# Substitutions in a nanobody against a YchJ-like domain

The target was a bacterial YchJ-like middle NTF2-like domain-containing protein.

Target sequence: MKNCYCSSDRPFADCCQLFLEGKAKPSTAEALMRSRYSAYVTVDVAYLLKTTHPSTRKLHNAETIENWAKSNSWQRLEIISIVDGGEKDKQGIVEFKVFYLDSESKPQIHHERSNFAKELGKWFFVDGKIIEIII

Starting nanobody, numbered sequentially along the chain: QVQLQESGGGLVQAGGSLRLSCAASGITFNFAVVAWYRQTPGKQRERIAIINVPGSTKYVDSVKGRFTISRDDAKNTMYLQMNSLIPEDTAVYYCNLLRFSSDTVDNFWGRGTQVTVSS

Co-folded model of the target and the binder:
């Protein structure tokens, strides 16, 4: 049984796949973040766009997202911290790291702190700040 | 201290098979990308097979269908099964391990093992 890409240690079928297929909706900012990571791994551009908040969605290009998702080999997601974003909250912050091999097969670490908002019962990714990793 | 040691190389006739092994010490394969590379004189080292952290495999076209990468986490060893060998497969073969940690990526190489395929 395949474990979920998002590193939750649950089967994909019982985790992010439910959200990607629209059989359930993420109830927390963290669940949305994990599902969006799995969407990058599976190149689900439609899911990434529809889960981006309407106020910032126009800043994103479907072709650019698709090329980025396809050109990188996604290895692992690590959740660093969460502020709010629970089932009863309307806002949340998720800080995470994504580990990948880039188009030149070089290892990279993407560290981001992302803002999430809930509107009409649905969580959305709003925007994020990239945190530089000093090695 | 981390060491990778390849074995199983040598001289083989075209059409034959070899199985390369790479034993790791001082590190486990958790959250690791494992790969085999090869290099002929005067050329850059080429990645020919990889197992990604999620467990999927990829191969370059020149070896696809003939070579199989695998790993045995209990033995802390990765393998390359090489079938239907041709003279163009002659090269030094290296195992490679990339280990992701929270703040760094560690990159380890074996010393290499020669494979020579004669006609």
């Amino acid at each position: 049984m395949k474990n979920c890409y998002c590193s939750s240690d649950r089967p994909f079928a019982d985790c992010c796949q439910l959200f990607l297929e629209g059989k359930a909706k993420p109830s927390t900012a963290e669940a949305l973040m994990r599902s969006r990571y799995s969407a990058y791994v599976t190149v689900d551009v439609a899911y990434l766009l529809k889960t981006t908040h309407p106020s910032t969605r126009k800043l994103h290009n479907a072709e650019t997202i698709e090329n980025w998702a396809k050109s990188n080999s996604w290895q692992r997601l690590e959740i660093i911290s969460i502020v709010d974003g629970g089932e009863k909250d309307k806002q949340g912050i998720v800080e995470f790291k994504v580990f990948y091999l880039d188009s030149e097969s070089k290892p990279q670490i993407h560290h981001e702190r992302s803002n999430f908002a809930k509107e009409l019962g649905k969580w959305f990714f709003v925007d994020g700040k990239i945190i530089e990793i000093i090695i | 201290q981390v060491q990778l040691q390849e074995s199983g190389g040598g001289l083989v006739q075209a059409g034959g098979s070899l199985r390369l092994s790479c034993a790791a010490s001082g590190i486990t394969f958790n959250f690791a990308v494992v790969a085999w590379y090869r290099q002929t004189p005067g050329k850059q080292r080429e990645r020919i097979a990889i197992i990604n952290v999620p467990g999927s495999t990829k191969y370059v076209d020149s070896v696809k269908g003939r070579f199989t990468i695998s790993r045995d986490d209990a033995k802390n060893t990765m393998y390359l099964q090489m079938n239907s060998l041709i003279p163009e497969d002659t090269a030094v073969y290296y195992c490679n391990l990339l280990r992701f940690s929270s703040d760094t990526v560690d990159n380890f190489w074996g010393r290499g093992t020669q494979v020579t395929v004669s006609s």

Every structure and outcome here comes from computational prediction, and nothing was measured.

## Step 1: F31V + T104M

In the starting design, the first reference, Phe31 of CDR1 lay against target Arg76, and Thr104 of CDR3 grazed target Ile109. One would expect the double variant to bind more weakly. It had no reliable modelled pose, and neither substitution could be singled out.

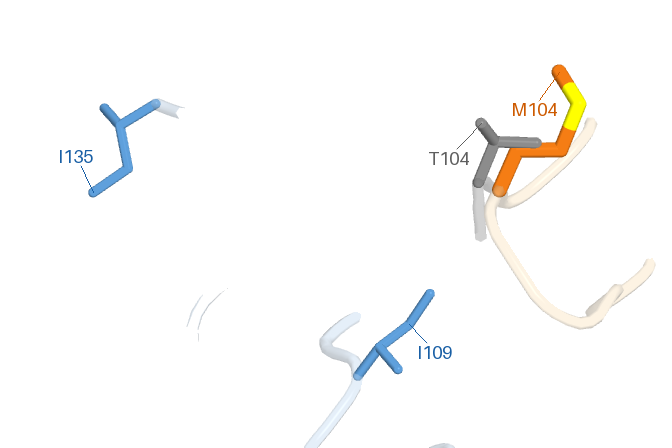
T104M near target Ile109 and Ile135, with the old side chain gray, the new one orange and target residues blue. Only one of the repeated predictions is pictured each time, with dashes for its possible hydrogen bonds; the description keeps to bonds found in a majority of the models.

## Step 2: V33M + V53M + F100W

Val33 (CDR1) touched target Gln75 and Leu101. Val53 (CDR2) rested on target Gln75 and hydrogen-bonded to it through its backbone, while Phe100 (CDR3) met target Gln75, Phe99 and Pro107. With these substitutions, the binder was predicted to bind worse. Its placement became uncertain, perhaps because this combination of larger side chains fitted poorly around Gln75.

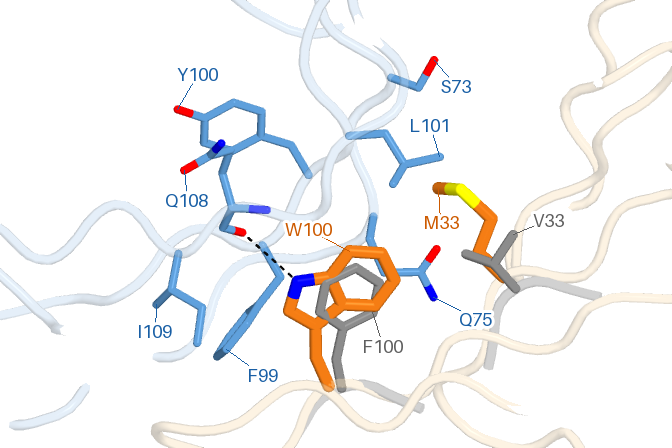
F100W and V33M with target residues including Gln75, Phe99 and Leu101.

## Step 3: K58Y

Lys58 in CDR2 had no stable contact with the target. K58Y was expected to leave affinity about intact. Tyrosine found no partner either, and although binder Asn52 lost its contacts with target Ser73 and Gln75, this carried no evident cost. The reference was unchanged.

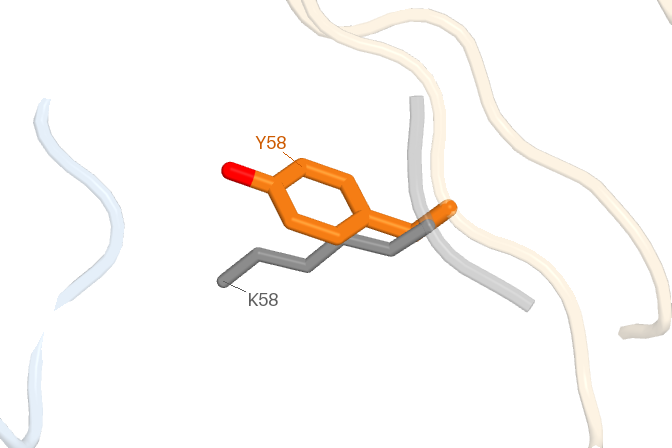
K58Y, with no target residue close enough to draw.

## Step 4: V33M + N52L + F100W

Asn52 in CDR2 hydrogen-bonded to target Ser73 and leaned on Gln75. Binder Val33 touched target Gln75 and Leu101, and binder Phe100 met target Gln75, Phe99 and Pro107. One would expect this variant to bind less tightly than the reference. No dependable pose emerged. It shared V33M + F100W with step 2, but neither step isolated a cause.

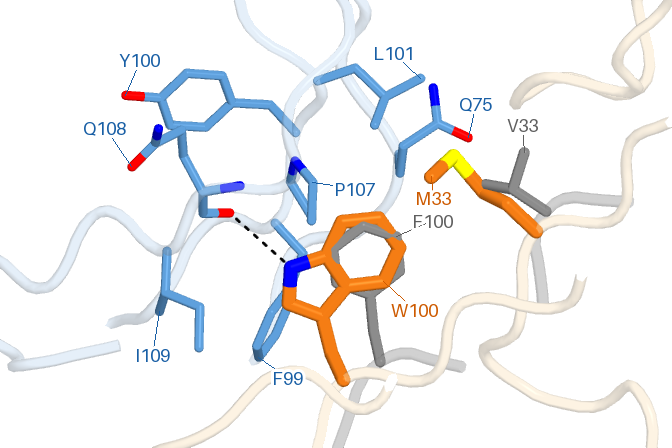
F100W and V33M with target residues including Gln75, Leu101 and Pro107.

## Step 5: S101D + S102K

In CDR3, Ser101 brushed target Phe99 and Ile109, and the backbone of Ser102 hydrogen-bonded to target Lys97. Given this pair, the binder was predicted to bind worse. The complex could not be modelled with confidence. A new lysine beside target Lys97 may have been repelled, though the aspartate could also have contributed.

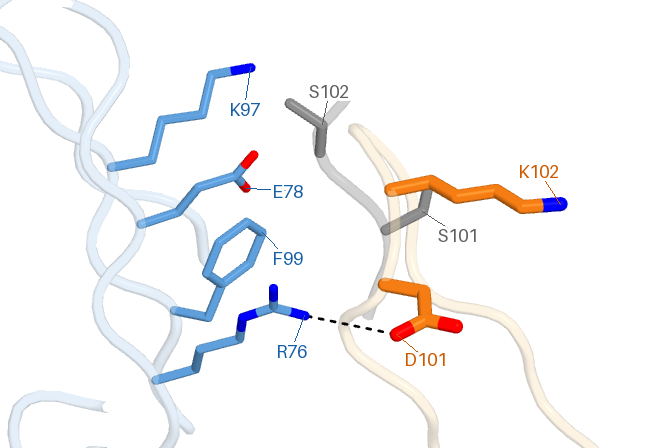
S102K and S101D near target Arg76, Glu78, Lys97 and Phe99.

## Step 6: L98V

Leu98 in CDR3 only skimmed target Leu101 and Pro107. L98V was expected to make little difference to affinity. Valine settled against Pro107, suggesting that a shorter hydrophobic side chain sufficed. The starting design remained the reference.

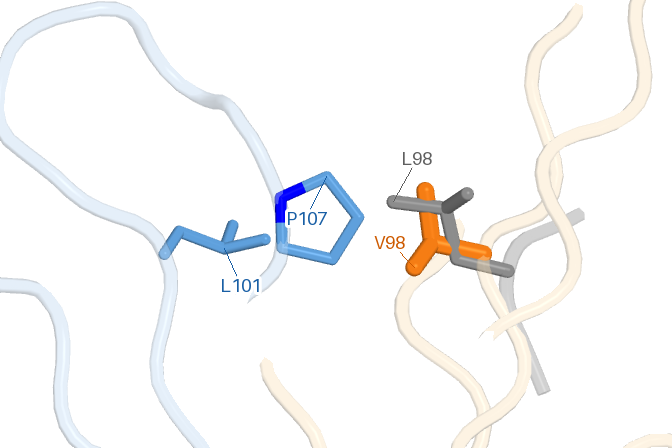
L98V beside target Leu101 and Pro107.

## Step 7: N52L + V53M + F100W

Binder Asn52, Val53 and Phe100 all touched target Gln75. Asn52 also hydrogen-bonded to target Ser73, and Phe100 reached target Phe99 and Pro107. One would expect this variant to bind more tightly, and it became the reference.

Leu52 lay against Ser73 and Gln75, while Met53 kept the backbone hydrogen bond to Gln75. Trp100 retained phenylalanine's partners, added target Tyr100, Leu101 and Ile109, and hydrogen-bonded to the backbone of target Gln108. Binder Pro54 left Gln75, and binder Val105 left Ile109. Tryptophan's broader ring and its NH donor plausibly suited this strand surface, although the gain belonged to the three substitutions together.

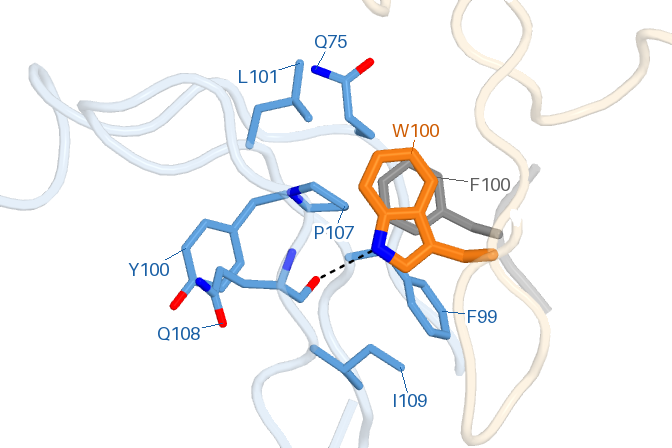
F100W among target Gln75, Phe99, Tyr100, Leu101, Pro107, Gln108 and Ile109.

## Step 8: V105L

Val105 in CDR3 sat against target Pro107 and Ile135. With leucine there, the binder was predicted to bind far worse. No credible pose remained. Both residues are hydrophobic, so the problem was probably shape, since leucine is longer and branches farther from the backbone.

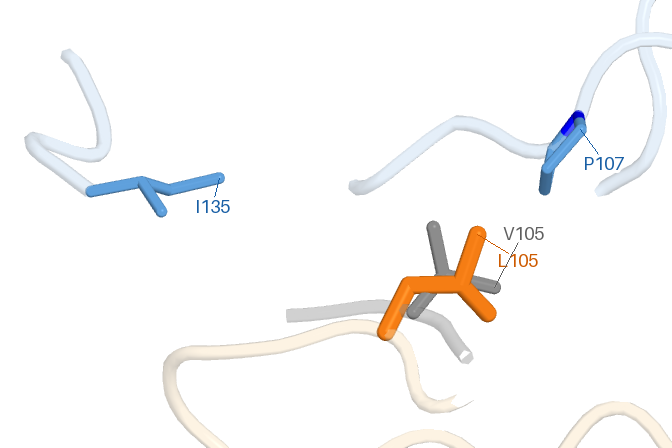
V105L beside target Pro107 and Ile135.

## Step 9: T104M

Binder Thr104 made only glancing contact with target Ile109. T104M alone was expected to lower affinity. Methionine touched Ile109 just as lightly, so the contacts did not explain the loss. The result did suggest that T104M had contributed in step 1.

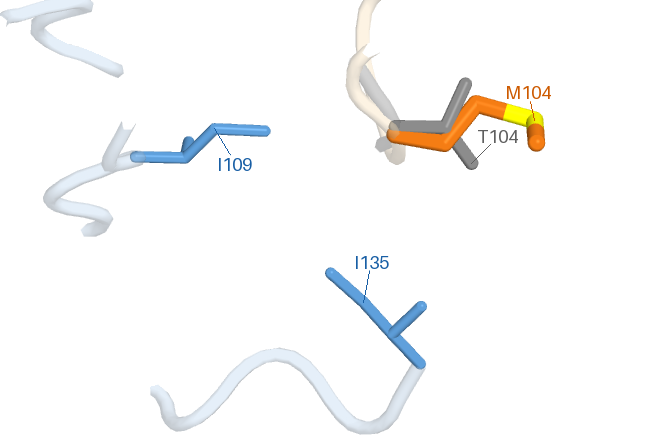
T104M near target Ile109 and Ile135.

## Step 10: L52Q + L98P + D103S

Binder Leu52 rested on target Ser73 and Gln75, and Leu98 on target Pro107. Asp103 in CDR3 formed a salt bridge with target Lys97. One would expect this variant to bind far more weakly. It could not be placed reliably. Serine removed the charge needed for the bridge, proline may have distorted CDR3, and glutamine made a hydrophobic contact polar. Any of these could have mattered.

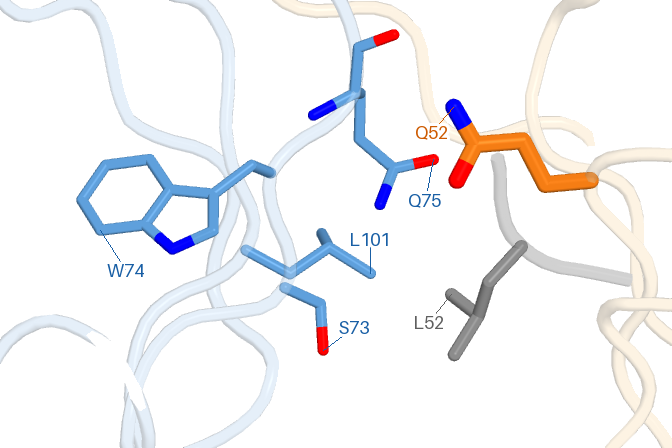
L52Q near target Ser73, Trp74, Gln75 and Leu101, with the variant laid onto the earlier design's pose.

## Step 11: F31G + L98W

Binder Phe31 lay on target Arg76, and binder Leu98 on target Pro107. Given both substitutions, the binder was predicted to bind much worse. The model offered no trustworthy pose. Tryptophan may have been too bulky beside Pro107, or glycine may have loosened CDR1.

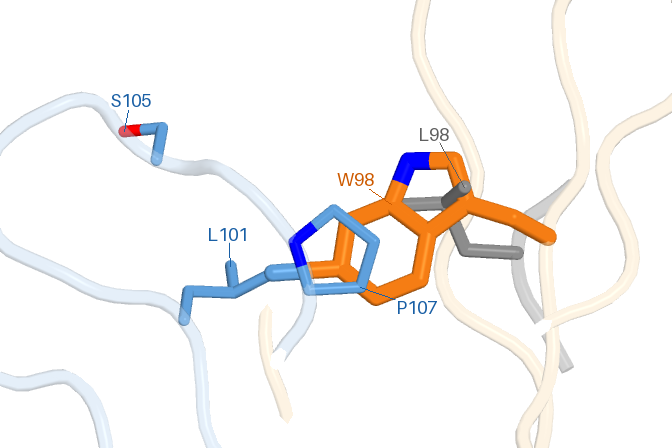
L98W near target Leu101, Ser105 and Pro107.

## Step 12: W100I

Binder Trp100 spanned target Gln75, Phe99, Tyr100, Leu101, Pro107 and Ile109, and hydrogen-bonded to the Gln108 backbone. W100I was expected to lower affinity sharply. The pose was no longer well defined. Isoleucine lacks both a flat ring and a side-chain donor, so hydrophobicity alone was apparently insufficient.

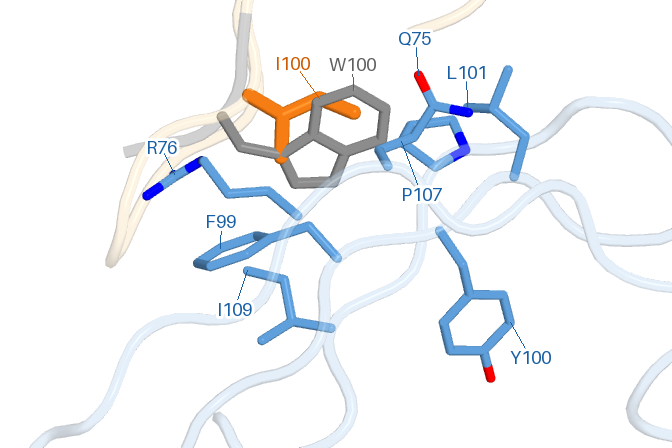
W100I among target residues including Gln75, Phe99, Pro107 and Ile109.

## Step 13: M53N

Binder Met53 lay against target Gln75 and hydrogen-bonded to it through its backbone. One would expect the M53N variant to bind about as tightly as the reference. Asparagine kept both interactions and added a hydrogen bond to the Gln75 backbone. Valine, methionine and asparagine had all supported the original bond, suggesting that the main chain mattered most here. Met53 was retained.

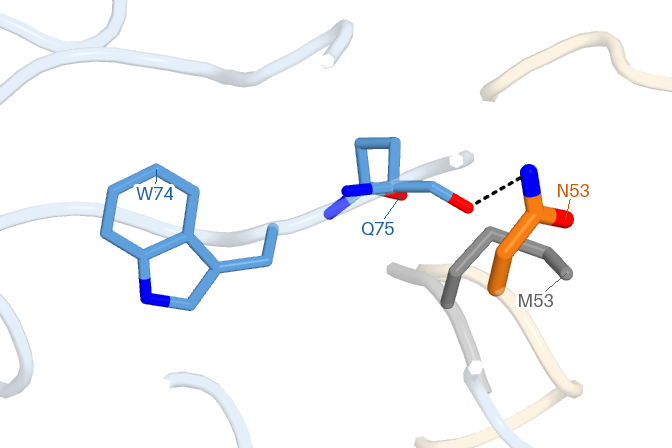
M53N beside target Trp74 and Gln75.

## Step 14: L98V + S101K

Binder Leu98 touched target Pro107, while Ser101 grazed target Phe99 and Ile109. With this pair, the binder was predicted to bind better, and both were carried forward. Val98 stayed on Pro107 and Lys101 remained peripheral, so the contacts left the gain unexplained. L98V had been neutral in step 6, which hinted at a role for lysine, but that was on a different reference.

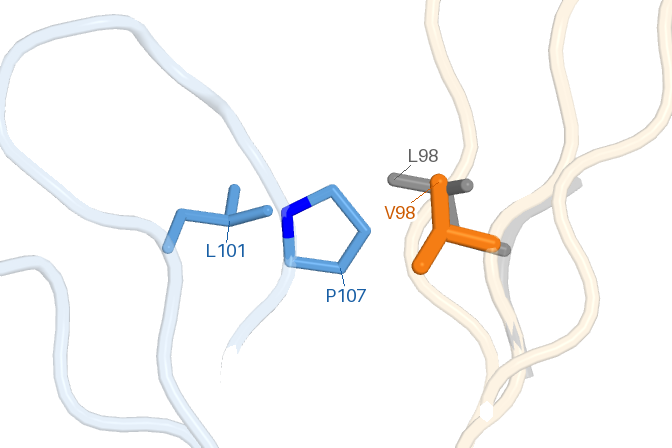
L98V beside target Leu101 and Pro107.

## Step 15: K58Y

Binder Lys58 now just reached target Ser73. K58Y was expected to leave affinity essentially intact. Tyrosine made no lasting contact, as in step 3, so the position seemed to contribute little. Lys58 stayed.

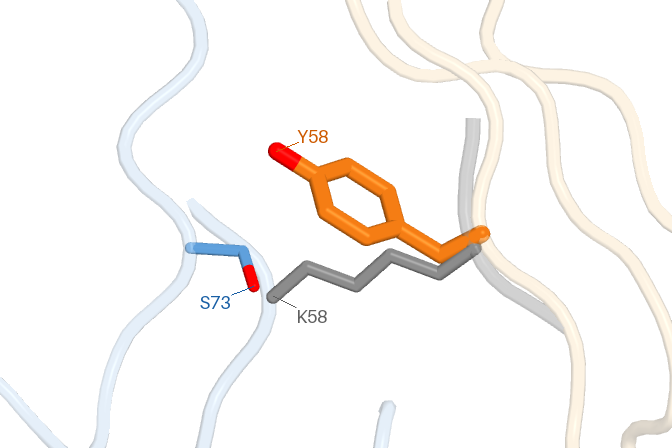
K58Y near target Ser73.

## Step 16: F31S

In this reference, binder Phe31 no longer held a consistent target contact. One would expect the F31S variant to bind more tightly, and it became the reference.

The Ser31 backbone hydrogen-bonded to target Gln75. In the binder's framework, Tyr37 met target Ser105 and Arg47 hydrogen-bonded to target Ser73, while Pro54 of CDR2 reached target Asn3. Removing an idle ring may have let the nanobody seat more closely. Valine and glycine had been tried only alongside other substitutions, on references where Phe31 still touched Arg76, so they were not clean comparisons.

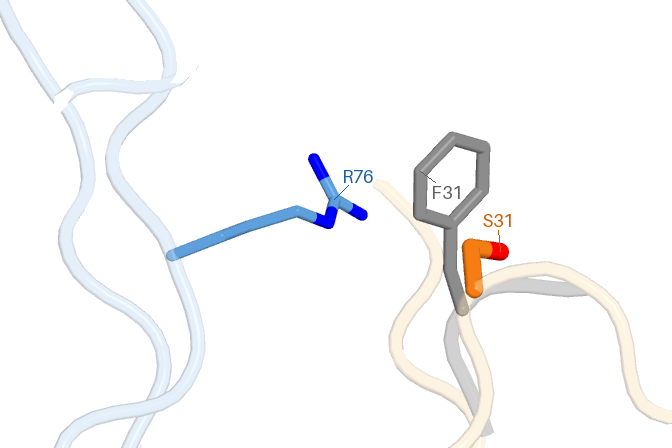
F31S near target Arg76.

## Step 17: V33M

Binder Val33 rested on target Gln75. With methionine there, the binder was predicted to bind better, and the substitution was kept. Met33 lay against target Leu101 instead, and Ser56 in CDR2 gained a hydrogen bond to target Lys2. The longer, flexible side chain probably suited this hydrophobic partner. V33M had also appeared in the poorer variants of steps 2 and 4, so its value seemed to depend on the surrounding residues.

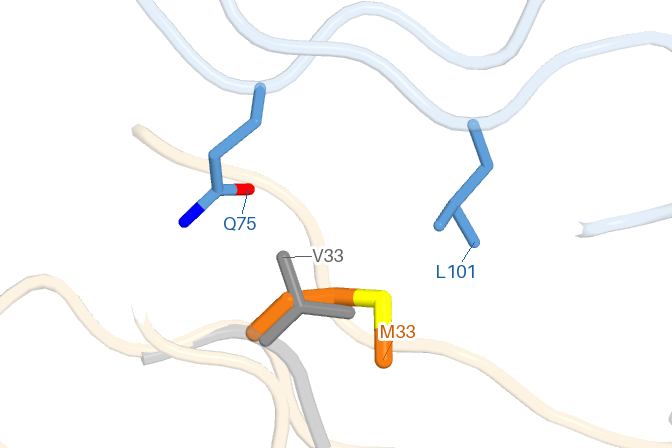
V33M beside target Gln75 and Leu101.

## The final design

The best design carried F31S + V33M + N52L + V53M + L98V + F100W + S101K. It was predicted to bind far better than the start, with a confidently modelled interface.

Final sequence: QVQLQESGGGLVQAGGSLRLSCAASGITFNSAMVAWYRQTPGKQRERIAIILMPGSTKYVDSVKGRFTISRDDAKNTMYLQMNSLIPEDTAVYYCNLVRWKSDTVDNFWGRGTQVTVSS

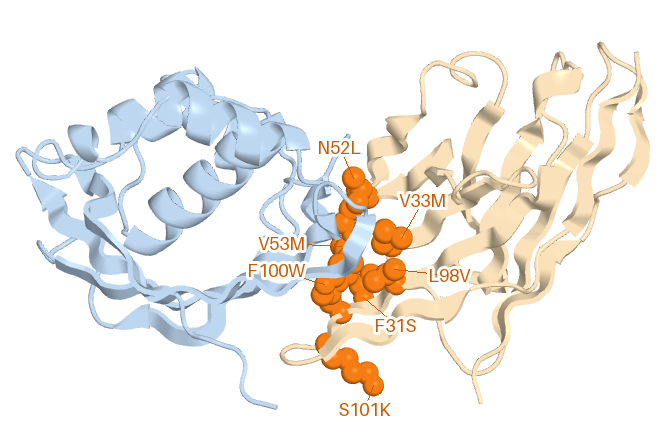
The whole final complex, with the target pale blue, the binder pale orange and side chains that differ from the start as orange spheres.

## What this target wants from a binder

The predictions favored a large aromatic at binder position 100. Tryptophan covered the target's strands from Gln75 across Phe99 to Ile109, and hydrogen-bonded to Arg76 and Gln108. Around it, they favored compact valines at binder positions 98 and 105 against target Pro107 and, once the other substitutions were in place, methionine at 33 against target Leu101. Binder Leu52 rested on target Ser73, although its contribution was never isolated.

Polar contacts completed the modelled interface. Target Gln75 bonded to the binder backbone at position 31, where serine was favored, and at 53, which tolerated varied side chains. Target Lys97 paired with binder Ser102 and the acidic Asp103. Binder Arg47 bonded to target Ser73 and Ser105, while binder Pro54 and Ser56 engaged the target's N-terminal loop.

The predictions argued against isoleucine at binder position 100, leucine at 105 and methionine at 104. Less certainly, because they appeared only in combinations, they disfavored tryptophan or proline at 98, aspartate at 101 with lysine at 102, and loss of the charge at 103.